# Side-chain changes in a minibinder against Osmotically-inducible protein Y

The target is Osmotically-inducible protein Y from a Betaproteobacteria bacterium, possibly a single domain of it.

Target sequence: MTKTGDMVADSAITAKVKTAMLADSDVKGLQINVETVNGVVTLTGSVDNKSHIDKAMSLTKGIEGVKSVENKLTAKAG

Starting binder: SLPPLSEAEQRRMLRLIDRALDAIQARPRPSAAARRLIAINAAALGSGDFPEAVSRPISIDELERLVREIEND

However plausible they look, all structures and binding effects here are computed predictions, not measurements.

## Ile17→Leu and Asp22→Arg

Both changes lie in the binder's first helix, where Ile17 grazes target Ala15 and Asp22 forms a salt bridge with target Lys18. Their predicted effect on binding is strongly unfavorable, and the starting design remains the baseline. No reliable complex emerges. Arginine facing lysine would turn attraction into repulsion, but either change could be responsible.

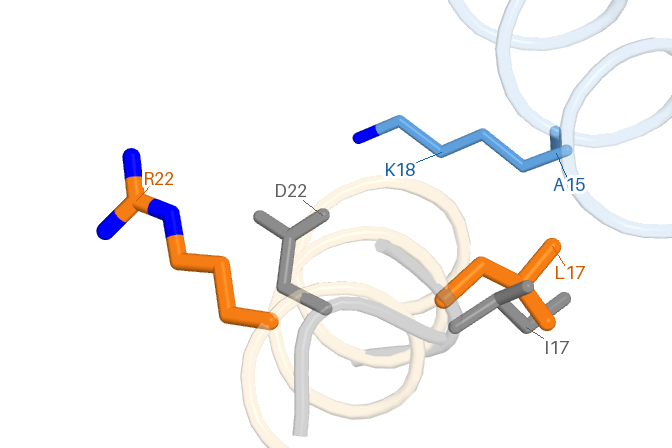
Ile17→Leu and Asp22→Arg are overlaid on the baseline pose near target Ala15 and Lys18, with old side chains gray, new ones orange and target residues blue. These views use one predicted model apiece and draw its polar contacts as dashes; the description keeps to bonds found in a majority of the models.

## Ile17→Val

This change removes one carbon from the binder side chain that brushes target Ala15. It sharply lowers predicted affinity, so Ile17 stays. The mutant has no dependable placement on the target. Such a faint contact does not explain the loss; isoleucine may instead support the binder's own fold.

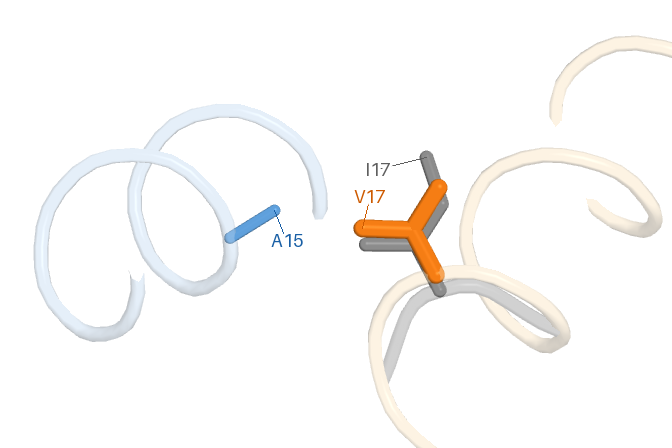
Ile17→Val is shown beside target Ala15.

## Leu21→Ile

Binder Leu21, in the first helix, rests against target Ala15, Lys18 and Leu22. With isoleucine there, the modelled binding is much worse, and the change is dropped. No convincing binding mode is found. The two residues are isomers, but isoleucine branches closer to the backbone, which suggests that shape matters at this site.

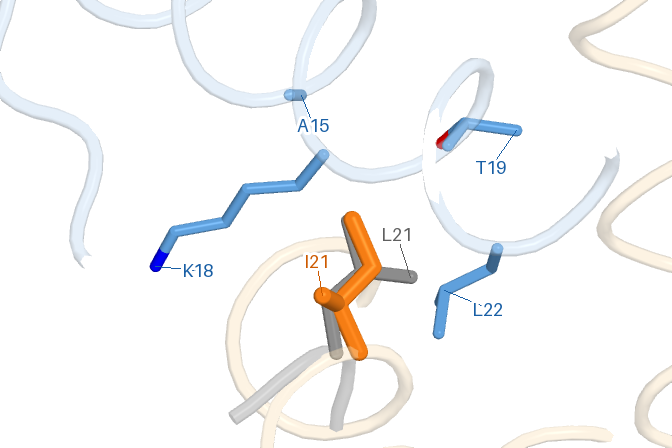
Leu21→Ile is shown among target Ala15, Lys18, Thr19 and Leu22.

## Leu21→Trp

The same binder leucine, lying across target Ala15, Lys18 and Leu22, now becomes a large aromatic residue. The complex is expected to form far less readily, and the baseline stands. The binder's position is again uncertain. The indole ring is probably too bulky for a space that fits leucine closely.

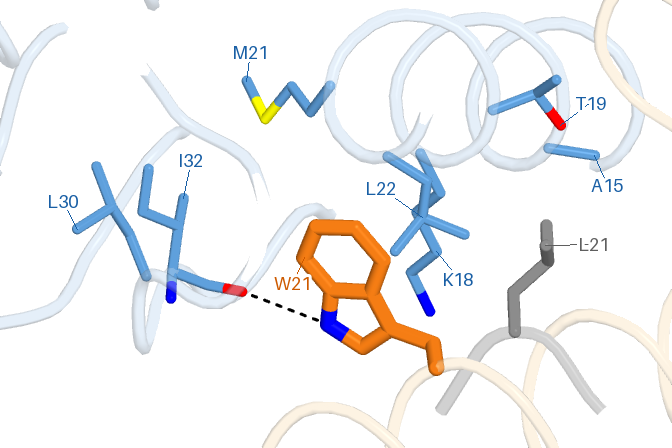
Leu21→Trp is shown with nearby target residues, including Ala15, Lys18, Leu22, Leu30 and Ile32.

## Leu14→Trp

Earlier in the first helix, binder Leu14 contacts target Val8, Ser11 and Ala12. The predicted effect of tryptophan is unfavorable, so it is not kept. The ring retains Ser11 and Ala12, and reaches Ala15 in place of Val8. This stretch of target helix appears to accommodate the bulk but to suit a compact side chain better.

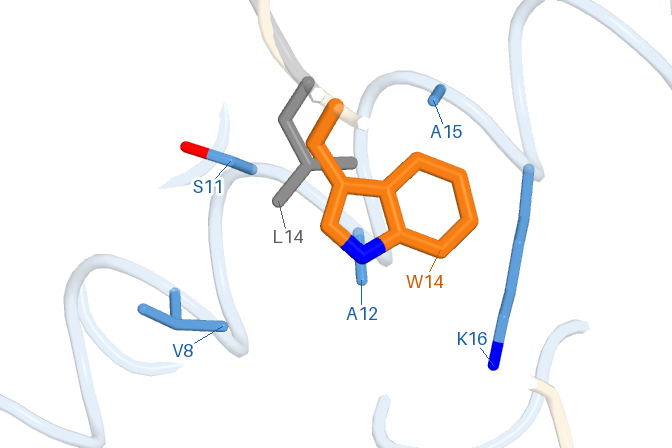
Leu14→Trp is shown against target Val8, Ser11, Ala12, Ala15 and Lys16.

## Asp18→Ser and Ile38→Val

Binder Asp18, in the first helix, forms a salt bridge with target Lys18, while Ile38, in the second, touches target Leu22 and Ala23. Shortening both greatly lowers computed affinity, and neither change is retained. The mutant cannot be placed reliably. Serine gives up the charge and valine some nonpolar surface, but their effects cannot be separated.

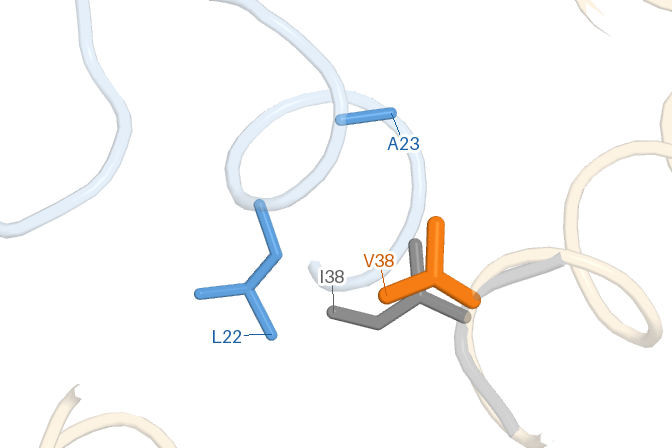
Ile38→Val is superimposed on the baseline pose near target Leu22 and Ala23.

## Leu14→Ile and Asp18→Leu

These binder positions lie a helical turn apart, with Leu14 against target Val8, Ser11 and Ala12, and Asp18 paired with target Lys18. Predicted binding improves, and this mutant becomes the baseline.

Ile14 keeps Ser11 and Ala12 but lets go of Val8. Leu18 exchanges the salt bridge for packing against target Thr14 and Ala15. Elsewhere, binder Gln25 loses a hydrogen bond to the backbone of target Leu30. Covering the methyl groups of threonine and alanine may be worth more than an ion pair, especially as binder Asp22 remains available to Lys18. Still, the gain belongs to the two changes together.

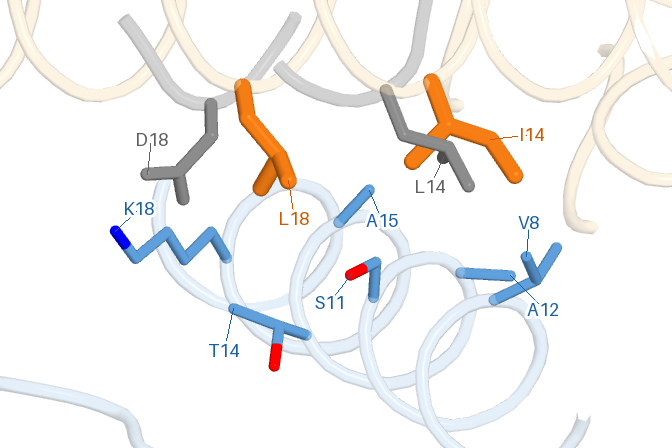
Leu14→Ile and Asp18→Leu are shown along target Val8, Ser11, Ala12, Thr14, Ala15 and Lys18.

## Ile38→Glu

This change puts a negative charge where the binder's second helix meets target Leu22 and Ala23. The complex is predicted to form much less readily, so Ile38 stays. Glu38 finds no lasting partner and the binder shifts: its Leu21 leaves target Lys18 and Leu22, and its Gln25 backbone loses a hydrogen bond to target Gln31. A carboxylate is costly to strip of water, and this nonpolar patch probably offers nothing in return.

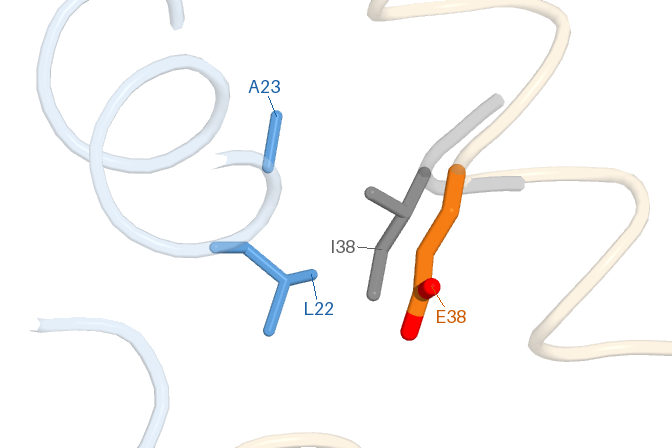
Ile38→Glu is shown near target Leu22 and Ala23.

## Leu21→Val and Leu45→Asn

Binder Leu21 covers target Ala15, Lys18 and Leu22, while Leu45, in the second helix, touches target Lys16, Ala20 and Ile63. The computed effect of the pair is severely unfavorable, and the baseline is unchanged. No trustworthy complex results. Valine shares isoleucine's early branching, and asparagine brings a polar amide to a largely nonpolar contact, so either could contribute.

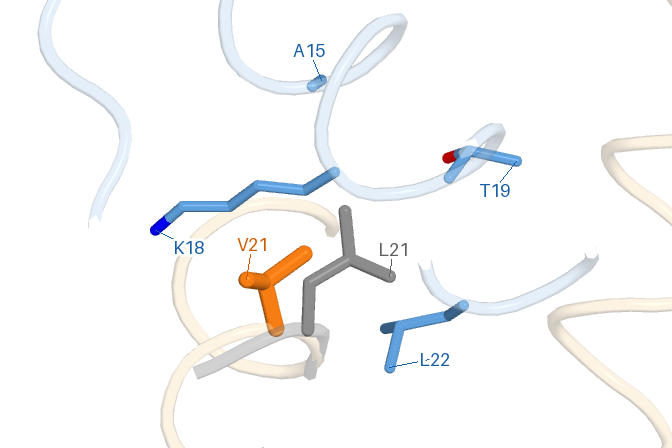
Leu21→Val is laid over the baseline pose among target Ala15, Lys18, Thr19 and Leu22.

## Ile17→Gly and Phe50→Glu

Binder Ile17 only skims target Ala15, whereas Phe50, in the third helix, lies against target Ala15 and Lys16. Together the changes steeply lower predicted affinity, and both are discarded. The binder has no well-defined position. Glycine tends to destabilize helices and glutamate lacks the ring's nonpolar face, but the share of each is unknown.

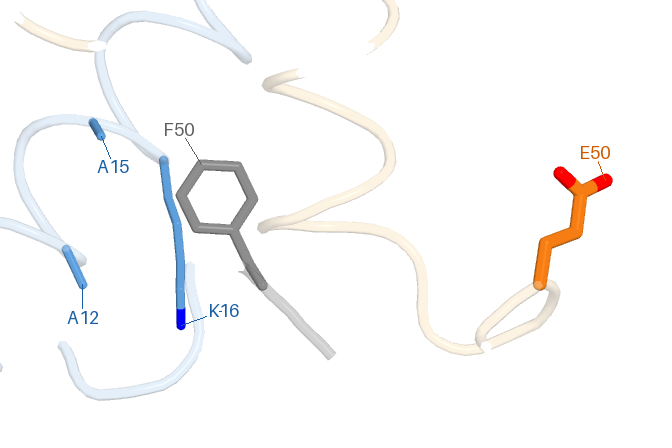
Phe50→Glu is overlaid on the baseline pose beside target Ala12, Ala15 and Lys16.

## Asn41→Leu

Binder Asn41, in the second helix, sits against target Thr19. It donated or accepted a hydrogen bond there in the starting design, but in the baseline it only packs. Modelled binding improves with leucine, and this mutant is the new baseline.

Leu41 also rests on Thr19, while binder Phe50 loses its contact with target Ala15. Threonine offers a methyl group as well as a hydroxyl, and leucine can probably cover it without burying an unpaired amide. Leucine also favors helices more than asparagine does.

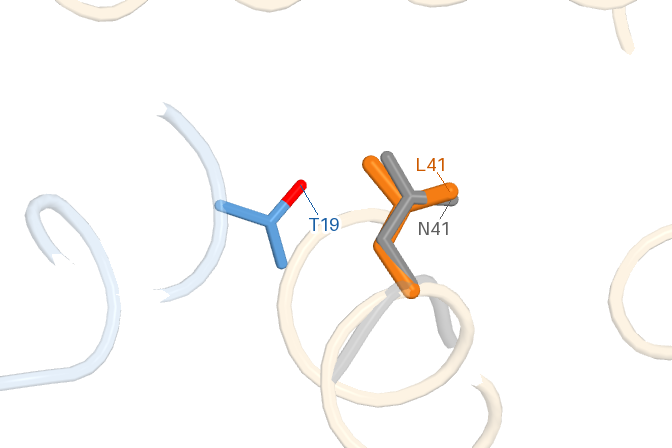
Asn41→Leu is shown against target Thr19.

## Gln25→Thr

Gln25, in the binder's first helix, holds a target loop: its backbone hydrogen-bonds to Gln31, and its side chain to the backbone of Ile32. With threonine, the complex is expected to form far less readily, so glutamine stays. No credible arrangement is obtained. Threonine is polar but probably too short to reach the loop, and its branching may disturb the helix.

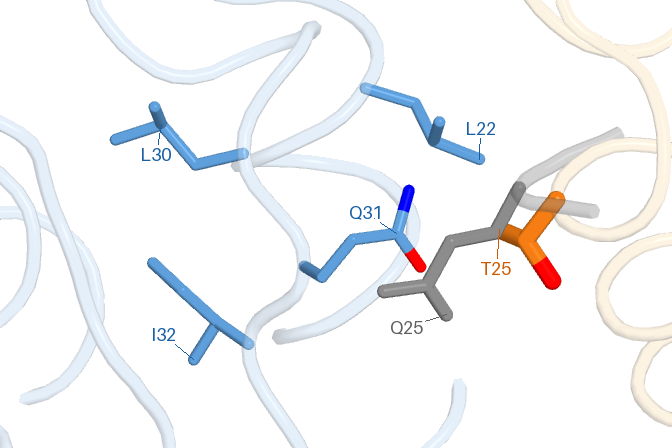
Gln25→Thr is shown near target Leu22, Leu30, Gln31 and Ile32.

## Arg11→Val

Binder Arg11, early in the first helix, leans on target Val8. The predicted effect of valine on binding is essentially neutral, and the baseline keeps arginine. Val11 makes only a glancing contact with Val8, suggesting that neither the charge nor this bit of packing contributes much.

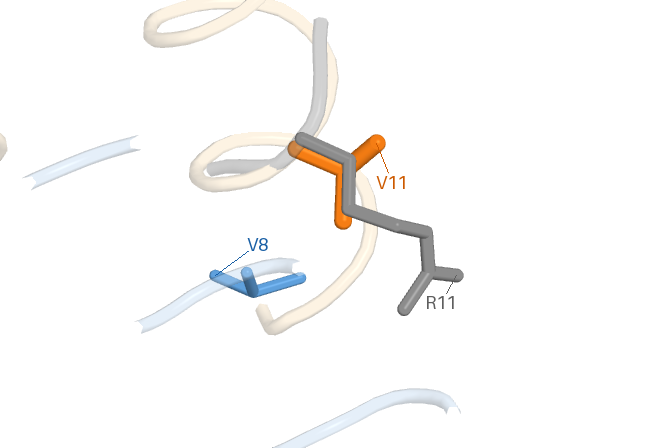
Arg11→Val is shown beside target Val8.

## Ile17→Leu

Binder Ile17, still in marginal contact with target Ala15, now changes to leucine on its own. This lowers predicted affinity, and the change is set aside. Leu17 has no persistent target contact. The interface again explains little, though the losses with both valine and leucine would fit a need for isoleucine's particular shape within the binder.

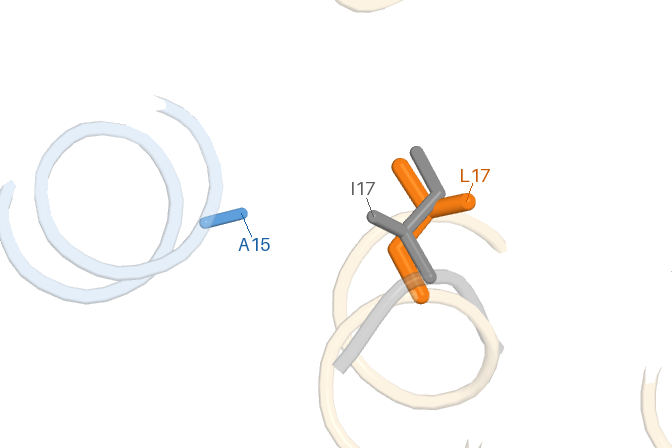
Ile17→Leu is shown near target Ala15.

## Gln25→Ala and Gly48→Ser

Binder Gln25 hydrogen-bonds to target Gln31 and Ile32, while Gly48, in a binder loop, brushes target Glu64. Computed binding worsens, so neither change carries forward. Ser48 touches Glu64 just as lightly, but Ala25 makes no stable contact. The missing hydrogen bonds are a likely cause, although replacing a loop glycine could also strain the backbone.

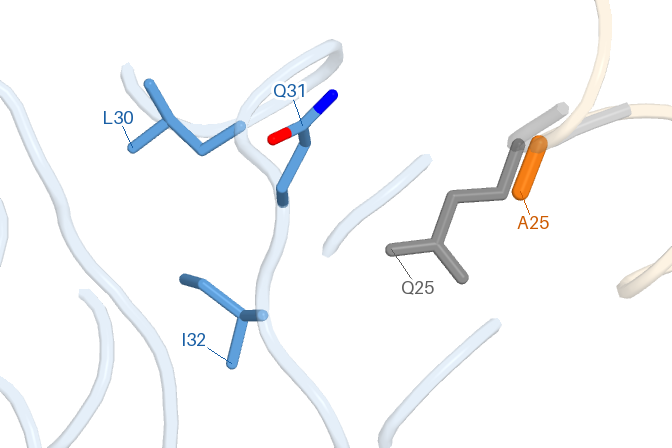
Gln25→Ala is shown by target Leu30, Gln31 and Ile32.

## Phe50→Asp

In the baseline, the ring of binder Phe50 lies against target Lys16. With aspartate, the complex is predicted to form much less readily, and Phe50 is retained. The mutant has no reliable docking position. Although an acid could pair with lysine, the useful contact seems to be with lysine's hydrocarbon stem. The ring may also support the binder's core.

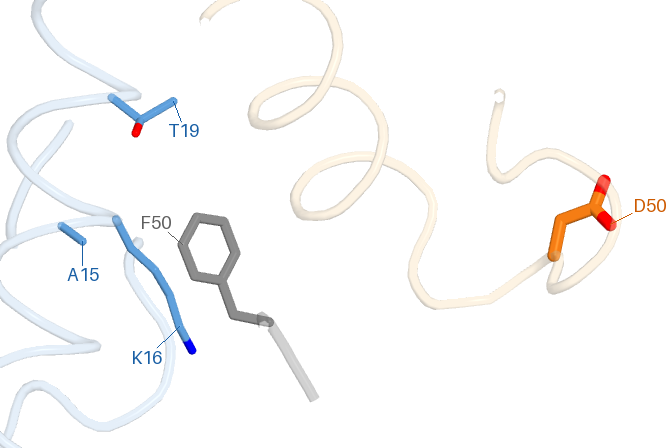
Phe50→Asp is superimposed on the baseline pose near target Ala15, Lys16 and Thr19.

## Ala23→Val and Gln25→Ala

In the binder's first helix, Ala23 has no regular target partner, while Gln25 bonds to target Gln31 and Ile32. The predicted effect is unfavorable, and the baseline holds. Val23 likewise stays clear of the target, and Ala25 merely grazes target Leu22. Releasing the loop probably matters, though valine's weaker helix preference may add to the cost.

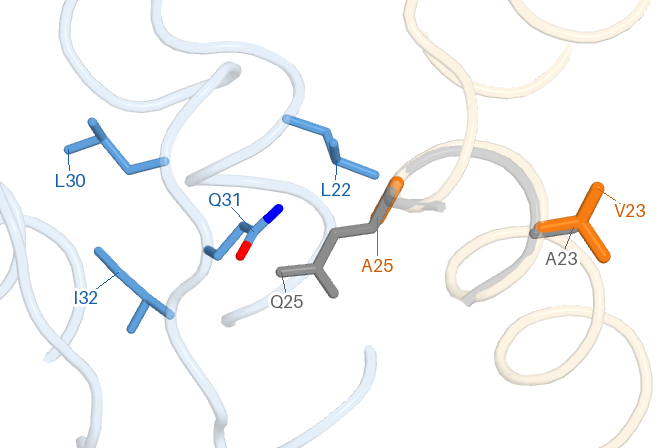
Gln25→Ala and Ala23→Val are shown with target Leu22, Leu30, Gln31 and Ile32.

## Gln10→Asn and Gln25→Ala

Binder Gln10, in the first helix, makes no consistent target contact, unlike Gln25 with its bonds to target Gln31 and Ile32. The pair lowers modelled affinity and is not adopted. Ala25 loses both bonds, while binder Asn10 brushes target Val8, Leu45 gains target Ile63, and Phe50 regains target Ala15. Alanine at 25 is never tested alone, but losses alongside three different companion changes point to it as the common cause.

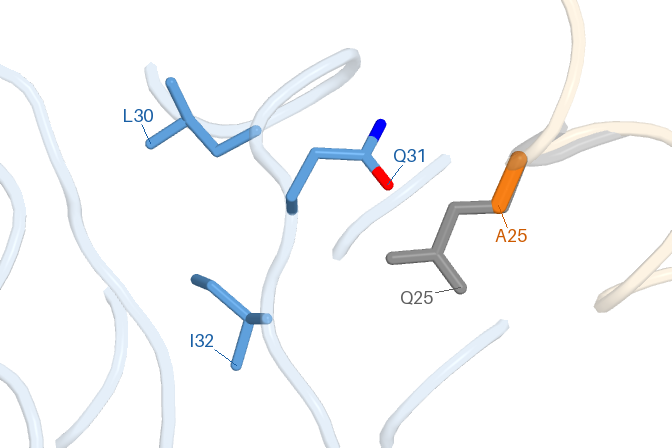
Gln25→Ala is shown next to target Leu30, Gln31 and Ile32.

## What the target wants from a binder

The best design carries Leu14→Ile, Asp18→Leu and Asn41→Leu. It is predicted to bind far better than the starting binder, through a confidently modelled interface.

Final binder: SLPPLSEAEQRRMIRLILRALDAIQARPRPSAAARRLIAILAAALGSGDFPEAVSRPISIDELERLVREIEND

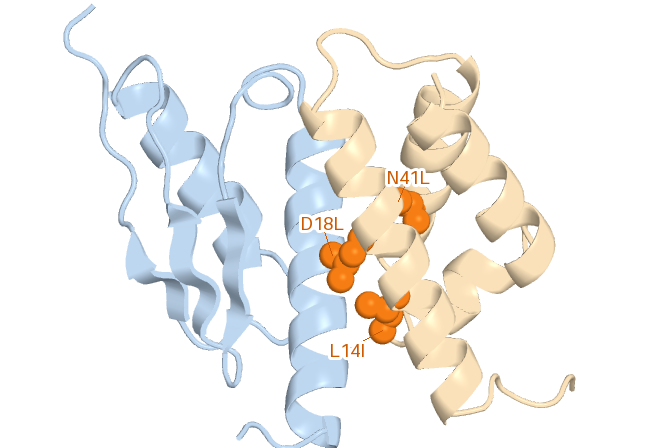
The whole final complex is shown with the target pale blue, the binder pale orange and the side chains that differ from the start as orange spheres.

The predictions favor closely fitted nonpolar side chains along the target helix from Ser11 to Ala23. From the binder's first helix, Ile14 covers target Ser11 and Ala12, Leu18 covers Thr14 and Ala15, Leu21 lies across Ala15, Lys18 and Leu22, and Ile24 meets Leu22. From the second, Ile38 touches target Ala23, Leu41 covers Thr19, and Leu45 spans Lys16, Thr19 and Ala20. Binder Phe50 adds an aromatic face against Lys16.

The polar contacts are few. Binder position 25 favors glutamine, long enough to hydrogen-bond to the target loop. Binder Asp22 keeps the salt bridge to target Lys18, though its value is not isolated. Position 11 tolerates valine, whereas Ile17 is best preserved despite its minimal contact.

The predictions disfavor tryptophan at binder positions 14 and 21, early branching at 21, acids at 38 and 50, and short side chains at 25.